# Exploring a minibinder for a MarR family regulator

The target is a MarR family winged helix-turn-helix transcriptional regulator from Methanobacteriaceae.

Target sequence: MLHKNNRKYLNDSLNKYDLNLIQLMCLLTIHNKENITQQDLTDHLFLTKSGITHAIRNLEQNNYLKRTQSKKDGRQYTLSLTPKGEKIIPKLIEINQKWENTMEINKLDERFIEELKDLADKSINLNL

Starting binder sequence: SVKDLFDMLTPIFMYILKVFKEKGLKISPSDLEEFRKLFQRLQSLVEADEATDDEDEKEELEKEAGKVARKIINLMISVIENN

Computed backbone of the complex, before any changes:
């Protein structure tokens, strides 16, 4: 099922590392993109500025990432991973890949669409 | 909870984006902007829900989050069916 089993897997896997979903997405995005700014991260992840700011501060405080003043624009900072951040990346990739493998049987087919329609009906009552 | 909706829909959306890229399919800029507005609204509702202990306010936030989630899901269906 799209909603319960998939969400539980991500939360359980990430709790082992004291990370949440937003933090996972931030770390993987920073890993994959050179010279990404906090604004670029906000735009890429479709999240609020406050949500990204909170996640970045937490990750920086826990030494997963660092901010460096942008060479092109001294008023902006780019984000990069620390050695601690780089060390955890392979496991985060594995977690994300396993989650995607649970989705493989649908591949956006008619069964996937029916699951989405069912989810839309249930979201009115939060019966997930 | 409102967070449960956000945690469930966000990975599904990222998966849809990945499959579209793999198949060479594109989501229109206007649909992408609508997704952005809806997900940012949902995240704001998560933040508001986590910031309050008022059960009546939480109930209203959950109702609004359900409406936003339904719009997200319907947009997902529309984008998939149009390709």
């Amino acid at each position: 099922m799209l909603h319960k089993n998939n969400r539980k897997y991500l939360n359980d896997s990430l709790n082992k590392y004291d990370l949440n979903l937003i933090q996972l997405m931030c770390l993987l995005t920073i890993h994959n993109k050179e010279n990404i700014t906090q604004q670029d991260l906000t735009d890429h992840l479709f999240l609020t500025k406050s949500g990204i700011t909170h996640a970045i501060r937490n990750l920086e405080q826990n030494n997963y990432l660092k901010r460096t003043q942008s060479k092109k624009d001294g008023r902006q900072y780019t984000l990069s991973l620390t050695p601690k951040g780089e060390k955890i990346i392979p496991k985060l990739i594995e977690i994300n890949q396993k989650w995607e493998n649970t989705m493989e049987i649908n591949k956006l087919d008619e069964r996937f669409i029916e699951e989405l329609k069912d989810l839309a009906d249930k979201s009115i009552n939060l019966n997930l | 909870s409102v967070k449960d909706l956000f945690d469930m829909l966000t990975p599904i959306f990222m998966y849809i984006l990945k499959v579209f890229k793999e198949k060479g399919l594109k989501i229109s800029p206007s649909d992408l902007e609508e997704f952005r507005k809806l997900f940012q609204r949902l995240q704001s509702l998560v933040e508001a829900d986590e910031a309050t202990d008022d059960e009546d306010e939480k109930e209203e936030l959950e109702k609004e989050a359900g409406k936003v989630a339904r719009k997200i899901i319907n947009l997902m269906i529309s984008v998939i069916e149009n390709n």

Every structure and outcome here is a computed prediction, and none has been confirmed by experiment.

## Pro11 to Tyr, Ile16 to Val, Arg70 to Ala

How do the binder substitutions Pro11 to Tyr, Ile16 to Val and Arg70 to Ala affect recognition of the target? Predicted recognition improves, and this mutant becomes the incumbent, the design to build on.

In the binder's first helix, Tyr11 keeps proline's contacts with target Leu10, Leu21 and Trp99, adds Leu24 and Met25, and hydrogen-bonds to Asn96. Val16 and Ala70 keep their predecessors' partners. Filling that hydrophobic patch plausibly helps, though this mutant cannot separate the three changes.

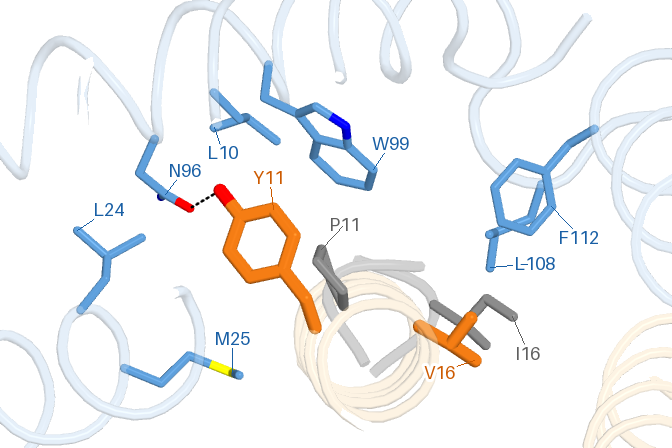
Pro11 to Tyr and Ile16 to Val, old side chains gray and new orange, with target residues including Asn96, Trp99 and Phe112 in blue. The close-ups each come from a single predicted structure, whose polar contacts are dashed; the text goes by what most predictions agree on, which may be fewer bonds.

## Asp7 to Glu

What happens to binding with Asp7 to Glu? Predicted binding increases, and the substitution is carried forward.

Glu7, in the first helix, still meets target Leu21 and Ile22 and now reaches Asn20, although binder Glu47 loses its hydrogen bond to target Thr48. The charge is unchanged, so extra length is the likely advantage.

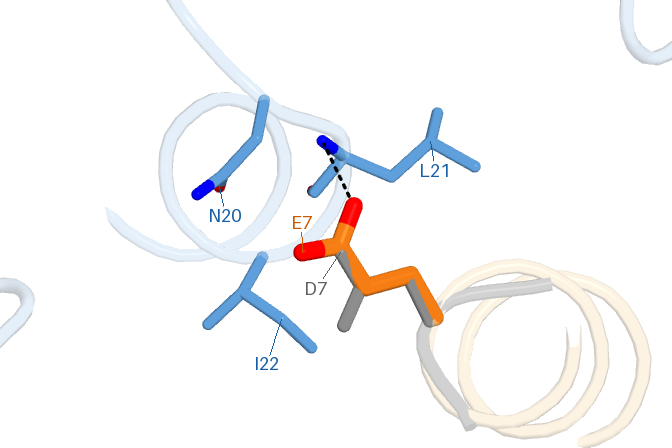
Asp7 to Glu beside target Asn20, Leu21 and Ile22.

## Met8 to Leu, Tyr11 to Pro, Ala70 to Glu

Tighter, looser or the same with Met8 to Leu, Tyr11 to Pro and Ala70 to Glu? Far looser, by prediction, so the incumbent stays.

Pro11 retains only target Leu10 and Trp99. Leu8 shifts toward target His3, Leu119 and Leu128, and Glu70 finds no stable partner. Much of the first helix's fit appears disturbed.

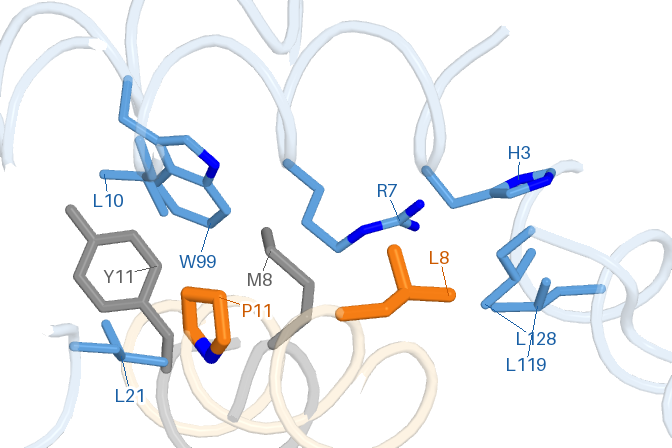
Tyr11 to Pro and Met8 to Leu near target His3, Leu10, Trp99 and Leu119.

## Asp4 to Glu, Arg36 to His, Gly66 to Tyr

How does recognition respond to Asp4 to Glu, Arg36 to His and Gly66 to Tyr? It suffers badly in the model, and the mutant is dropped.

Glu4 lets go of target Arg7. In the second helix, the shorter His36 loses arginine's hydrogen bond to the target's Asp43 backbone. Tyr66 reaches target Ser123 and Asn127, but new contacts do not guarantee a better design.

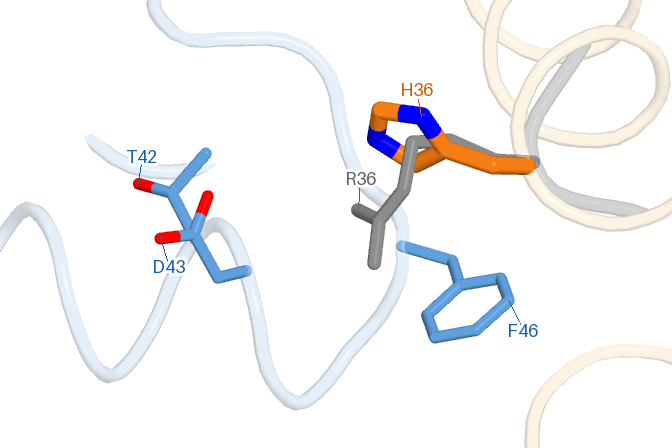
Arg36 to His beside target Thr42, Asp43 and Phe46.

## Glu62 to Arg

What does Glu62 to Arg do to binding? Predicted binding stays about level, and the incumbent keeps Glu62.

Either side chain at this third-helix position only grazes target Leu126, which probably explains why reversing the charge matters so little.

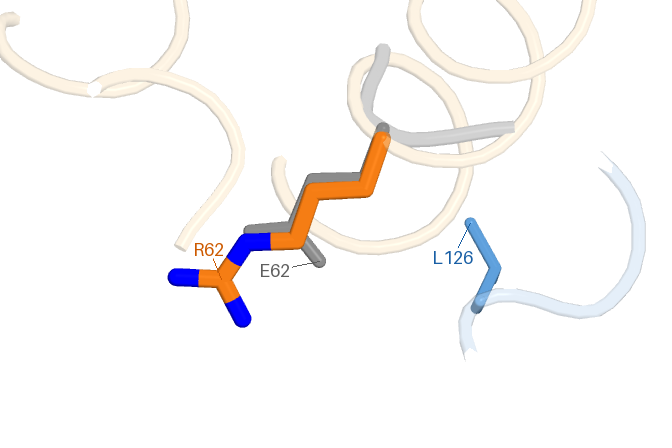
Glu62 to Arg near target Leu126.

## Tyr11 to Pro

What is the verdict on Tyr11 to Pro alone? Predicted binding is far looser, so Tyr11 stays.

Proline gives up target Leu24, Met25 and the Asn96 hydrogen bond, while binder Glu7 loses target Asn20 and Ile22. This isolates position 11 as important. Proline likely leaves the patch underfilled and, lacking a backbone NH, may also distort the helix.

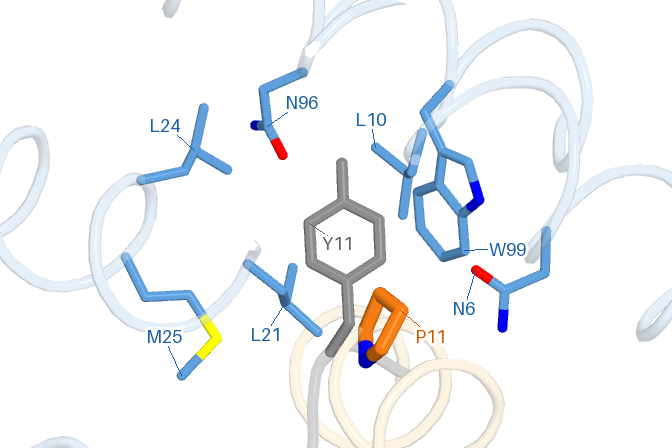
Tyr11 to Pro among target Leu21, Leu24, Met25, Asn96 and Trp99.

## Ile77 to Glu

Does Ile77 to Glu alter recognition? Computed recognition looks essentially the same, and the substitution is not kept.

In the third helix, Glu77 still touches target Ile113, loses Leu116 and forms a salt bridge with Lys117. The charge pair may offset the lost hydrophobic contact.

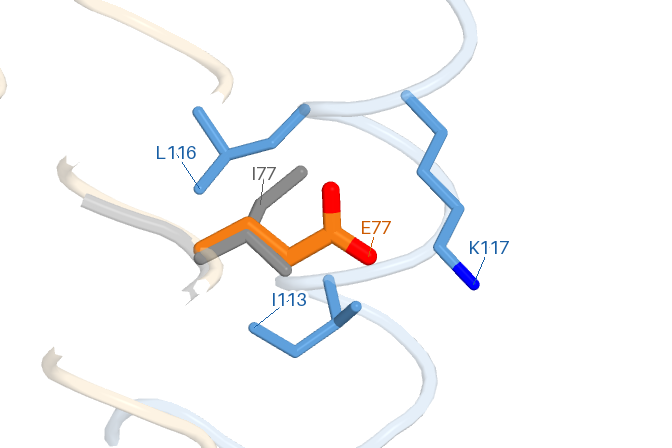
Ile77 to Glu beside target Ile113, Leu116 and Lys117.

## Leu5 to Tyr, Ile12 to Met, Glu47 to Lys

What happens with Leu5 to Tyr, Ile12 to Met and Glu47 to Lys? Predicted binding decreases sharply, and the incumbent holds.

Tyr5 adds target Lys122, and Met12 leaves target Leu2 for Phe112, Glu115, Leu116 and Leu119. However, Lys47 loses the hydrogen bond to target Ser50, and binder Tyr15 parts from target Met103. The longer methionine may unsettle its neighbours.

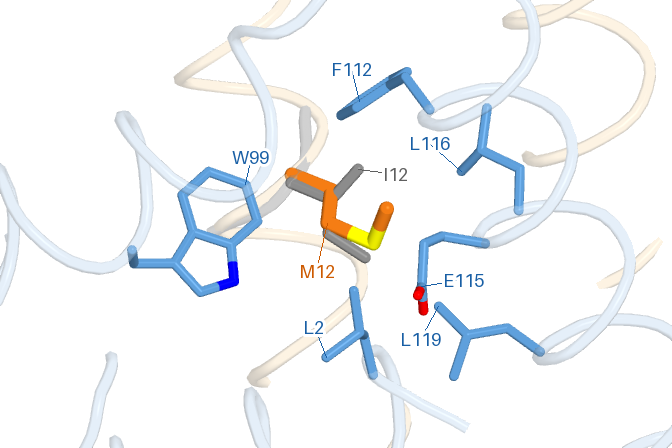
Ile12 to Met among target Leu2, Trp99, Phe112 and Leu116.

## Leu9 to Phe, Phe20 to Met, Gln43 to Asp

Do Leu9 to Phe, Phe20 to Met and Gln43 to Asp tighten or loosen binding? It is predicted to be much looser, so none is kept.

Phe9 settles against target Leu119, but Met20 only brushes target Leu108. Asp43 keeps its hydrogen bonds to target Thr48 while losing Leu47, perhaps because it is shorter than glutamine.

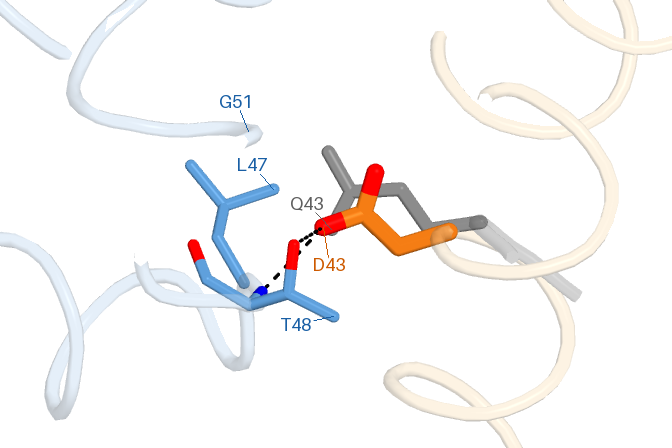
Gln43 to Asp beside target Leu47, Thr48 and Gly51.

## Glu7 to Asp, Thr10 to Asn, Gln43 to Asn

How does recognition fare with Glu7 to Asp, Thr10 to Asn and Gln43 to Asn? Predicted recognition suffers, and the incumbent stands.

Asn10 gains a hydrogen bond to the target's Leu45 backbone, but Asp7 loses target Asn20 and Asn43 loses target Leu47. Both losses follow a shortened side chain, suggesting that reach matters.

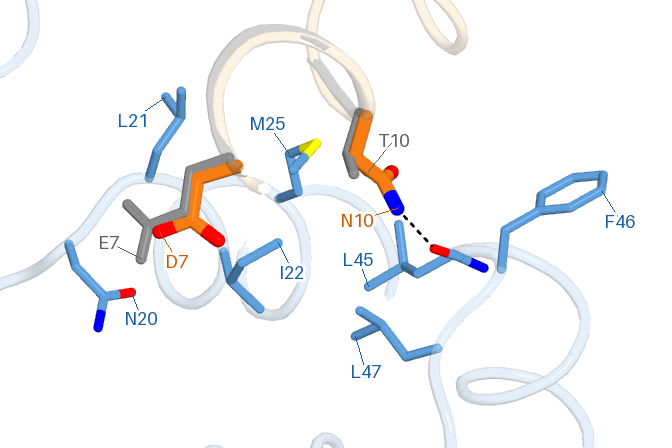
Glu7 to Asp and Thr10 to Asn near target Asn20, Ile22, Met25 and Leu45.

## Asp4 to Asn, Tyr11 to Phe, Phe39 to Tyr

Where does binding go after Asp4 to Asn, Tyr11 to Phe and Phe39 to Tyr? It decreases in the model, and the mutant is set aside.

Phe11 preserves most of tyrosine's contacts but has no hydroxyl for target Asn96. Asn4 leaves target Arg7, and Tyr39 merely skims target Phe46. Any of these could contribute.

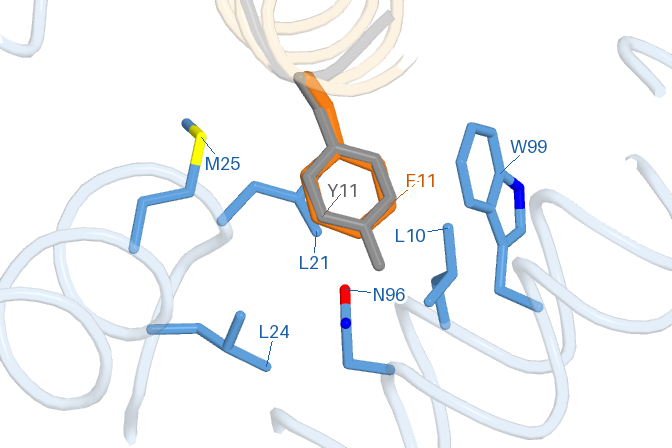
Tyr11 to Phe among target Leu21, Leu24, Asn96 and Trp99.

## Tyr15 to Leu, Phe35 to Arg, Glu47 to Leu

Tighter, looser or unchanged with Tyr15 to Leu, Phe35 to Arg and Glu47 to Leu? Looser, as computed, so the incumbent remains.

Tyr15 spans target Trp99, Glu100, Met103, Leu108 and Phe112, whereas leucine meets only Glu100 and Ile105. A broad ring seems better suited to this surface. Arg35 stays against target Phe46, but Leu47 cannot hydrogen-bond to target Ser50.

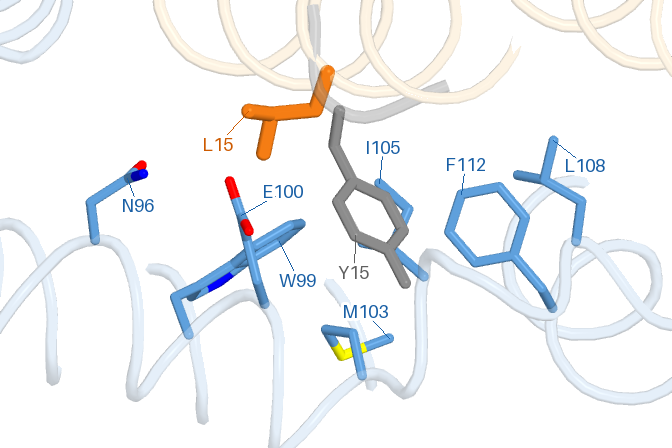
Tyr15 to Leu near target Trp99, Glu100, Met103 and Ile105.

## Ile12 to Met, Phe39 to Lys, Glu62 to Asp

What do Ile12 to Met, Phe39 to Lys and Glu62 to Asp mean for recognition? It is predicted to suffer greatly, and all three are discarded.

Met12 again moves from target Leu2 toward Phe112 and Leu116. Lys39 hydrogen-bonds to the target backbone at Leu45 and Phe46, while binder Arg36 loses its bond to target Asp43. Asp62 stays peripheral. Both Met12 mutants fare badly, though neither isolates it.

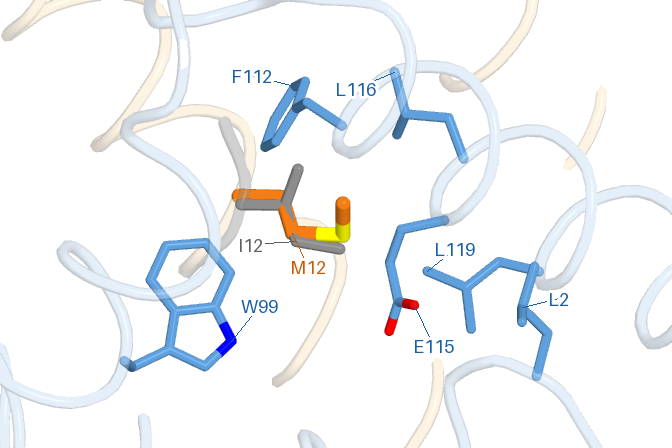
Ile12 to Met with target Leu2, Trp99, Glu115 and Leu119.

## Phe6 to Tyr, Glu7 to Tyr, Ala69 to Arg

What becomes of binding with Phe6 to Tyr, Glu7 to Tyr and Ala69 to Arg? Predicted binding falls steeply, leaving the incumbent in place.

In the incumbent, Phe6 and Glu7 both lie against target Ile22, and Ala69 grazes target Ser123. The mutant cannot be placed reliably on the target, so contacts cannot explain the loss.

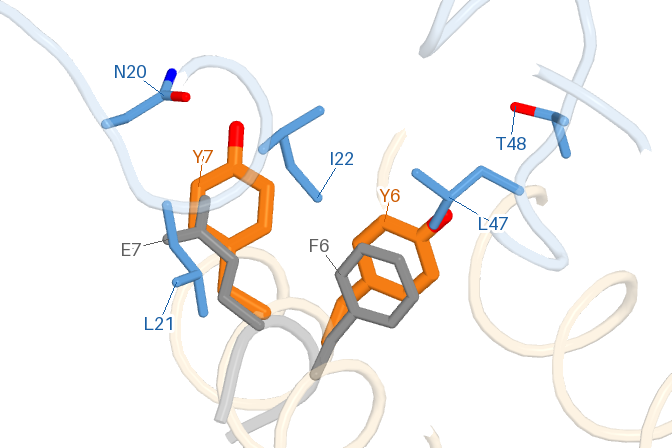
Glu7 to Tyr and Phe6 to Tyr with target Asn20, Ile22 and Leu47.

## Tyr11 to Phe, Val19 to Phe, Glu47 to Asn

What is the verdict on Tyr11 to Phe, Val19 to Phe and Glu47 to Asn? Modelled binding is far looser, and nothing carries forward.

Phe11 keeps the hydrophobic contacts but loses the bond to target Asn96, and Asn47 loses the bond to target Ser50. The bulkier Phe19 gains no partner beyond target Leu108. Lost hydrogen bonds and added bulk are both possible causes.

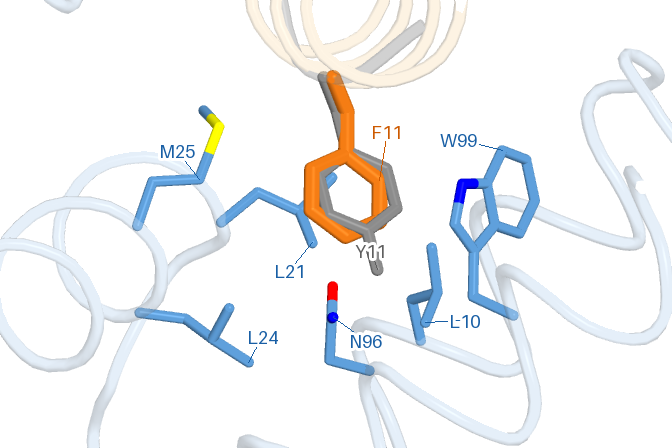
Tyr11 to Phe beside target Leu10, Met25, Asn96 and Trp99.

## Phe20 to Asp

How does Phe20 to Asp affect recognition? Predicted recognition suffers, so Phe20 stays.

Late in the first helix, Phe20 rests on target Leu108, while aspartate makes no lasting contact. Binder Tyr15 also loses its bond to the target's Met103 backbone. A small, charged group is probably a poor partner for leucine.

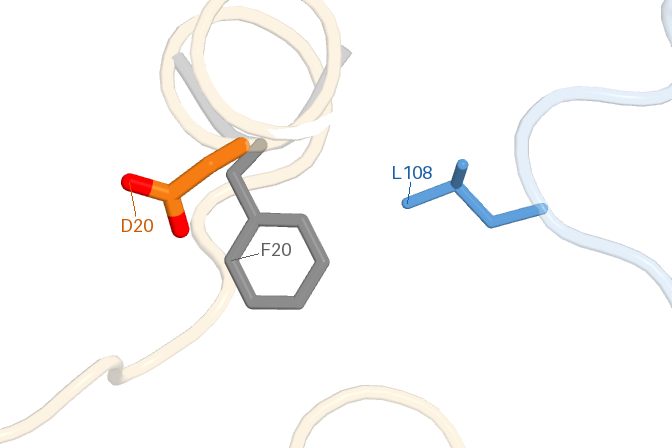
Phe20 to Asp near target Leu108.

## Phe13 to His, Glu47 to Lys, Ala70 to Ile

What happens to binding with Phe13 to His, Glu47 to Lys and Ala70 to Ile? It is expected to decrease, and the incumbent is retained.

His13 still meets target Phe46, though with a more polar ring, and Lys47 forfeits the bond to target Ser50. These changes may outweigh Ile70's added contact with target Ala120.

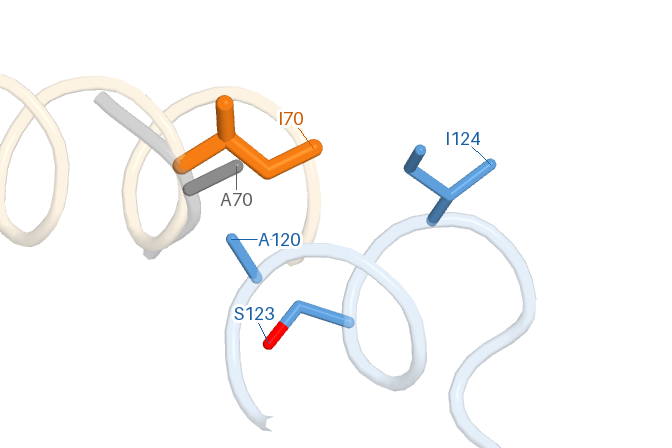
Ala70 to Ile beside target Ala120, Ser123 and Ile124.

## Leu5 to Asp, Met14 to Gln, Phe39 to Asn

Tighter, looser or the same with Leu5 to Asp, Met14 to Gln and Phe39 to Asn? Tighter, by prediction, and this mutant becomes the incumbent.

Asp5 trades target Leu119 and Leu128 for a salt bridge with Arg7. Gln14 keeps target Met25 and Leu45 while hydrogen-bonding to the side chain and backbone of His44. Asn39 bonds to the target's Phe46 backbone. Each new polar group finds a partner, which may explain their joint gain. Binder Tyr15 loses its bond to target Met103, so that bond appears dispensable.

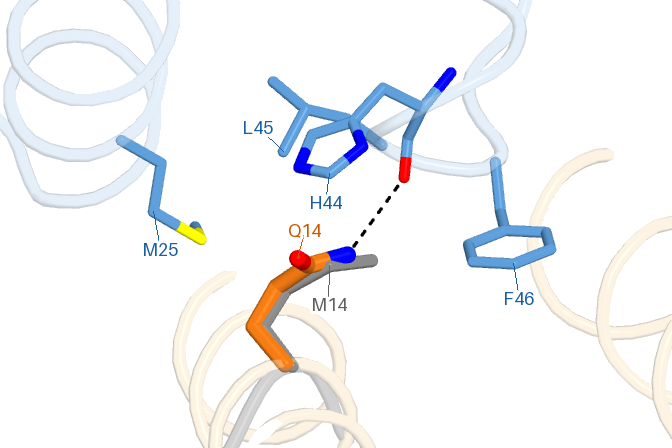
Met14 to Gln among target Met25, His44, Leu45 and Phe46.

## What this target wants from a binder

The last incumbent is the best design overall, predicted to bind far better than the start. It carries Leu5 to Asp, Asp7 to Glu, Pro11 to Tyr, Met14 to Gln, Ile16 to Val, Phe39 to Asn and Arg70 to Ala.

Final binder sequence: SVKDDFEMLTYIFQYVLKVFKEKGLKISPSDLEEFRKLNQRLQSLVEADEATDDEDEKEELEKEAGKVAAKIINLMISVIENN

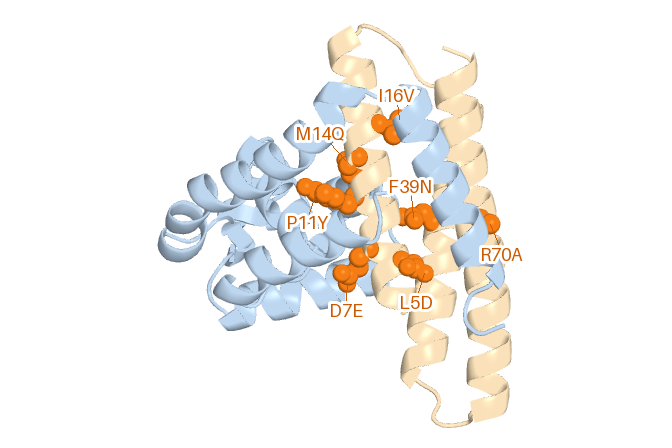
The final complex, target pale blue and binder pale orange, with side chains that differ from the start as orange spheres.

The predictions favor an interface centred on the binder's first helix. Single substitutions give the clearest guidance: tyrosine over proline at 11, for the patch around target Trp99 and Asn96; glutamate over aspartate at 7, to reach target Asn20; and hydrophobic phenylalanine over aspartate at 20, against target Leu108.

Combined substitutions more tentatively favor Ile12, an aromatic Tyr15, and polar residues with specific partners: Asp5 for target Arg7, Gln14 for target His44, and Arg36, Asn39 and Gln43 along the target's stretch from Asp43 to Thr48. In the third helix, positions 62 and 77 tolerate the charge changes tried.

The predictions argue against proline at 11 and aspartate at 20. With less certainty, they also discourage removing the hydroxyl of binder Tyr11, placing methionine at 12, shortening Gln43 or replacing Glu47.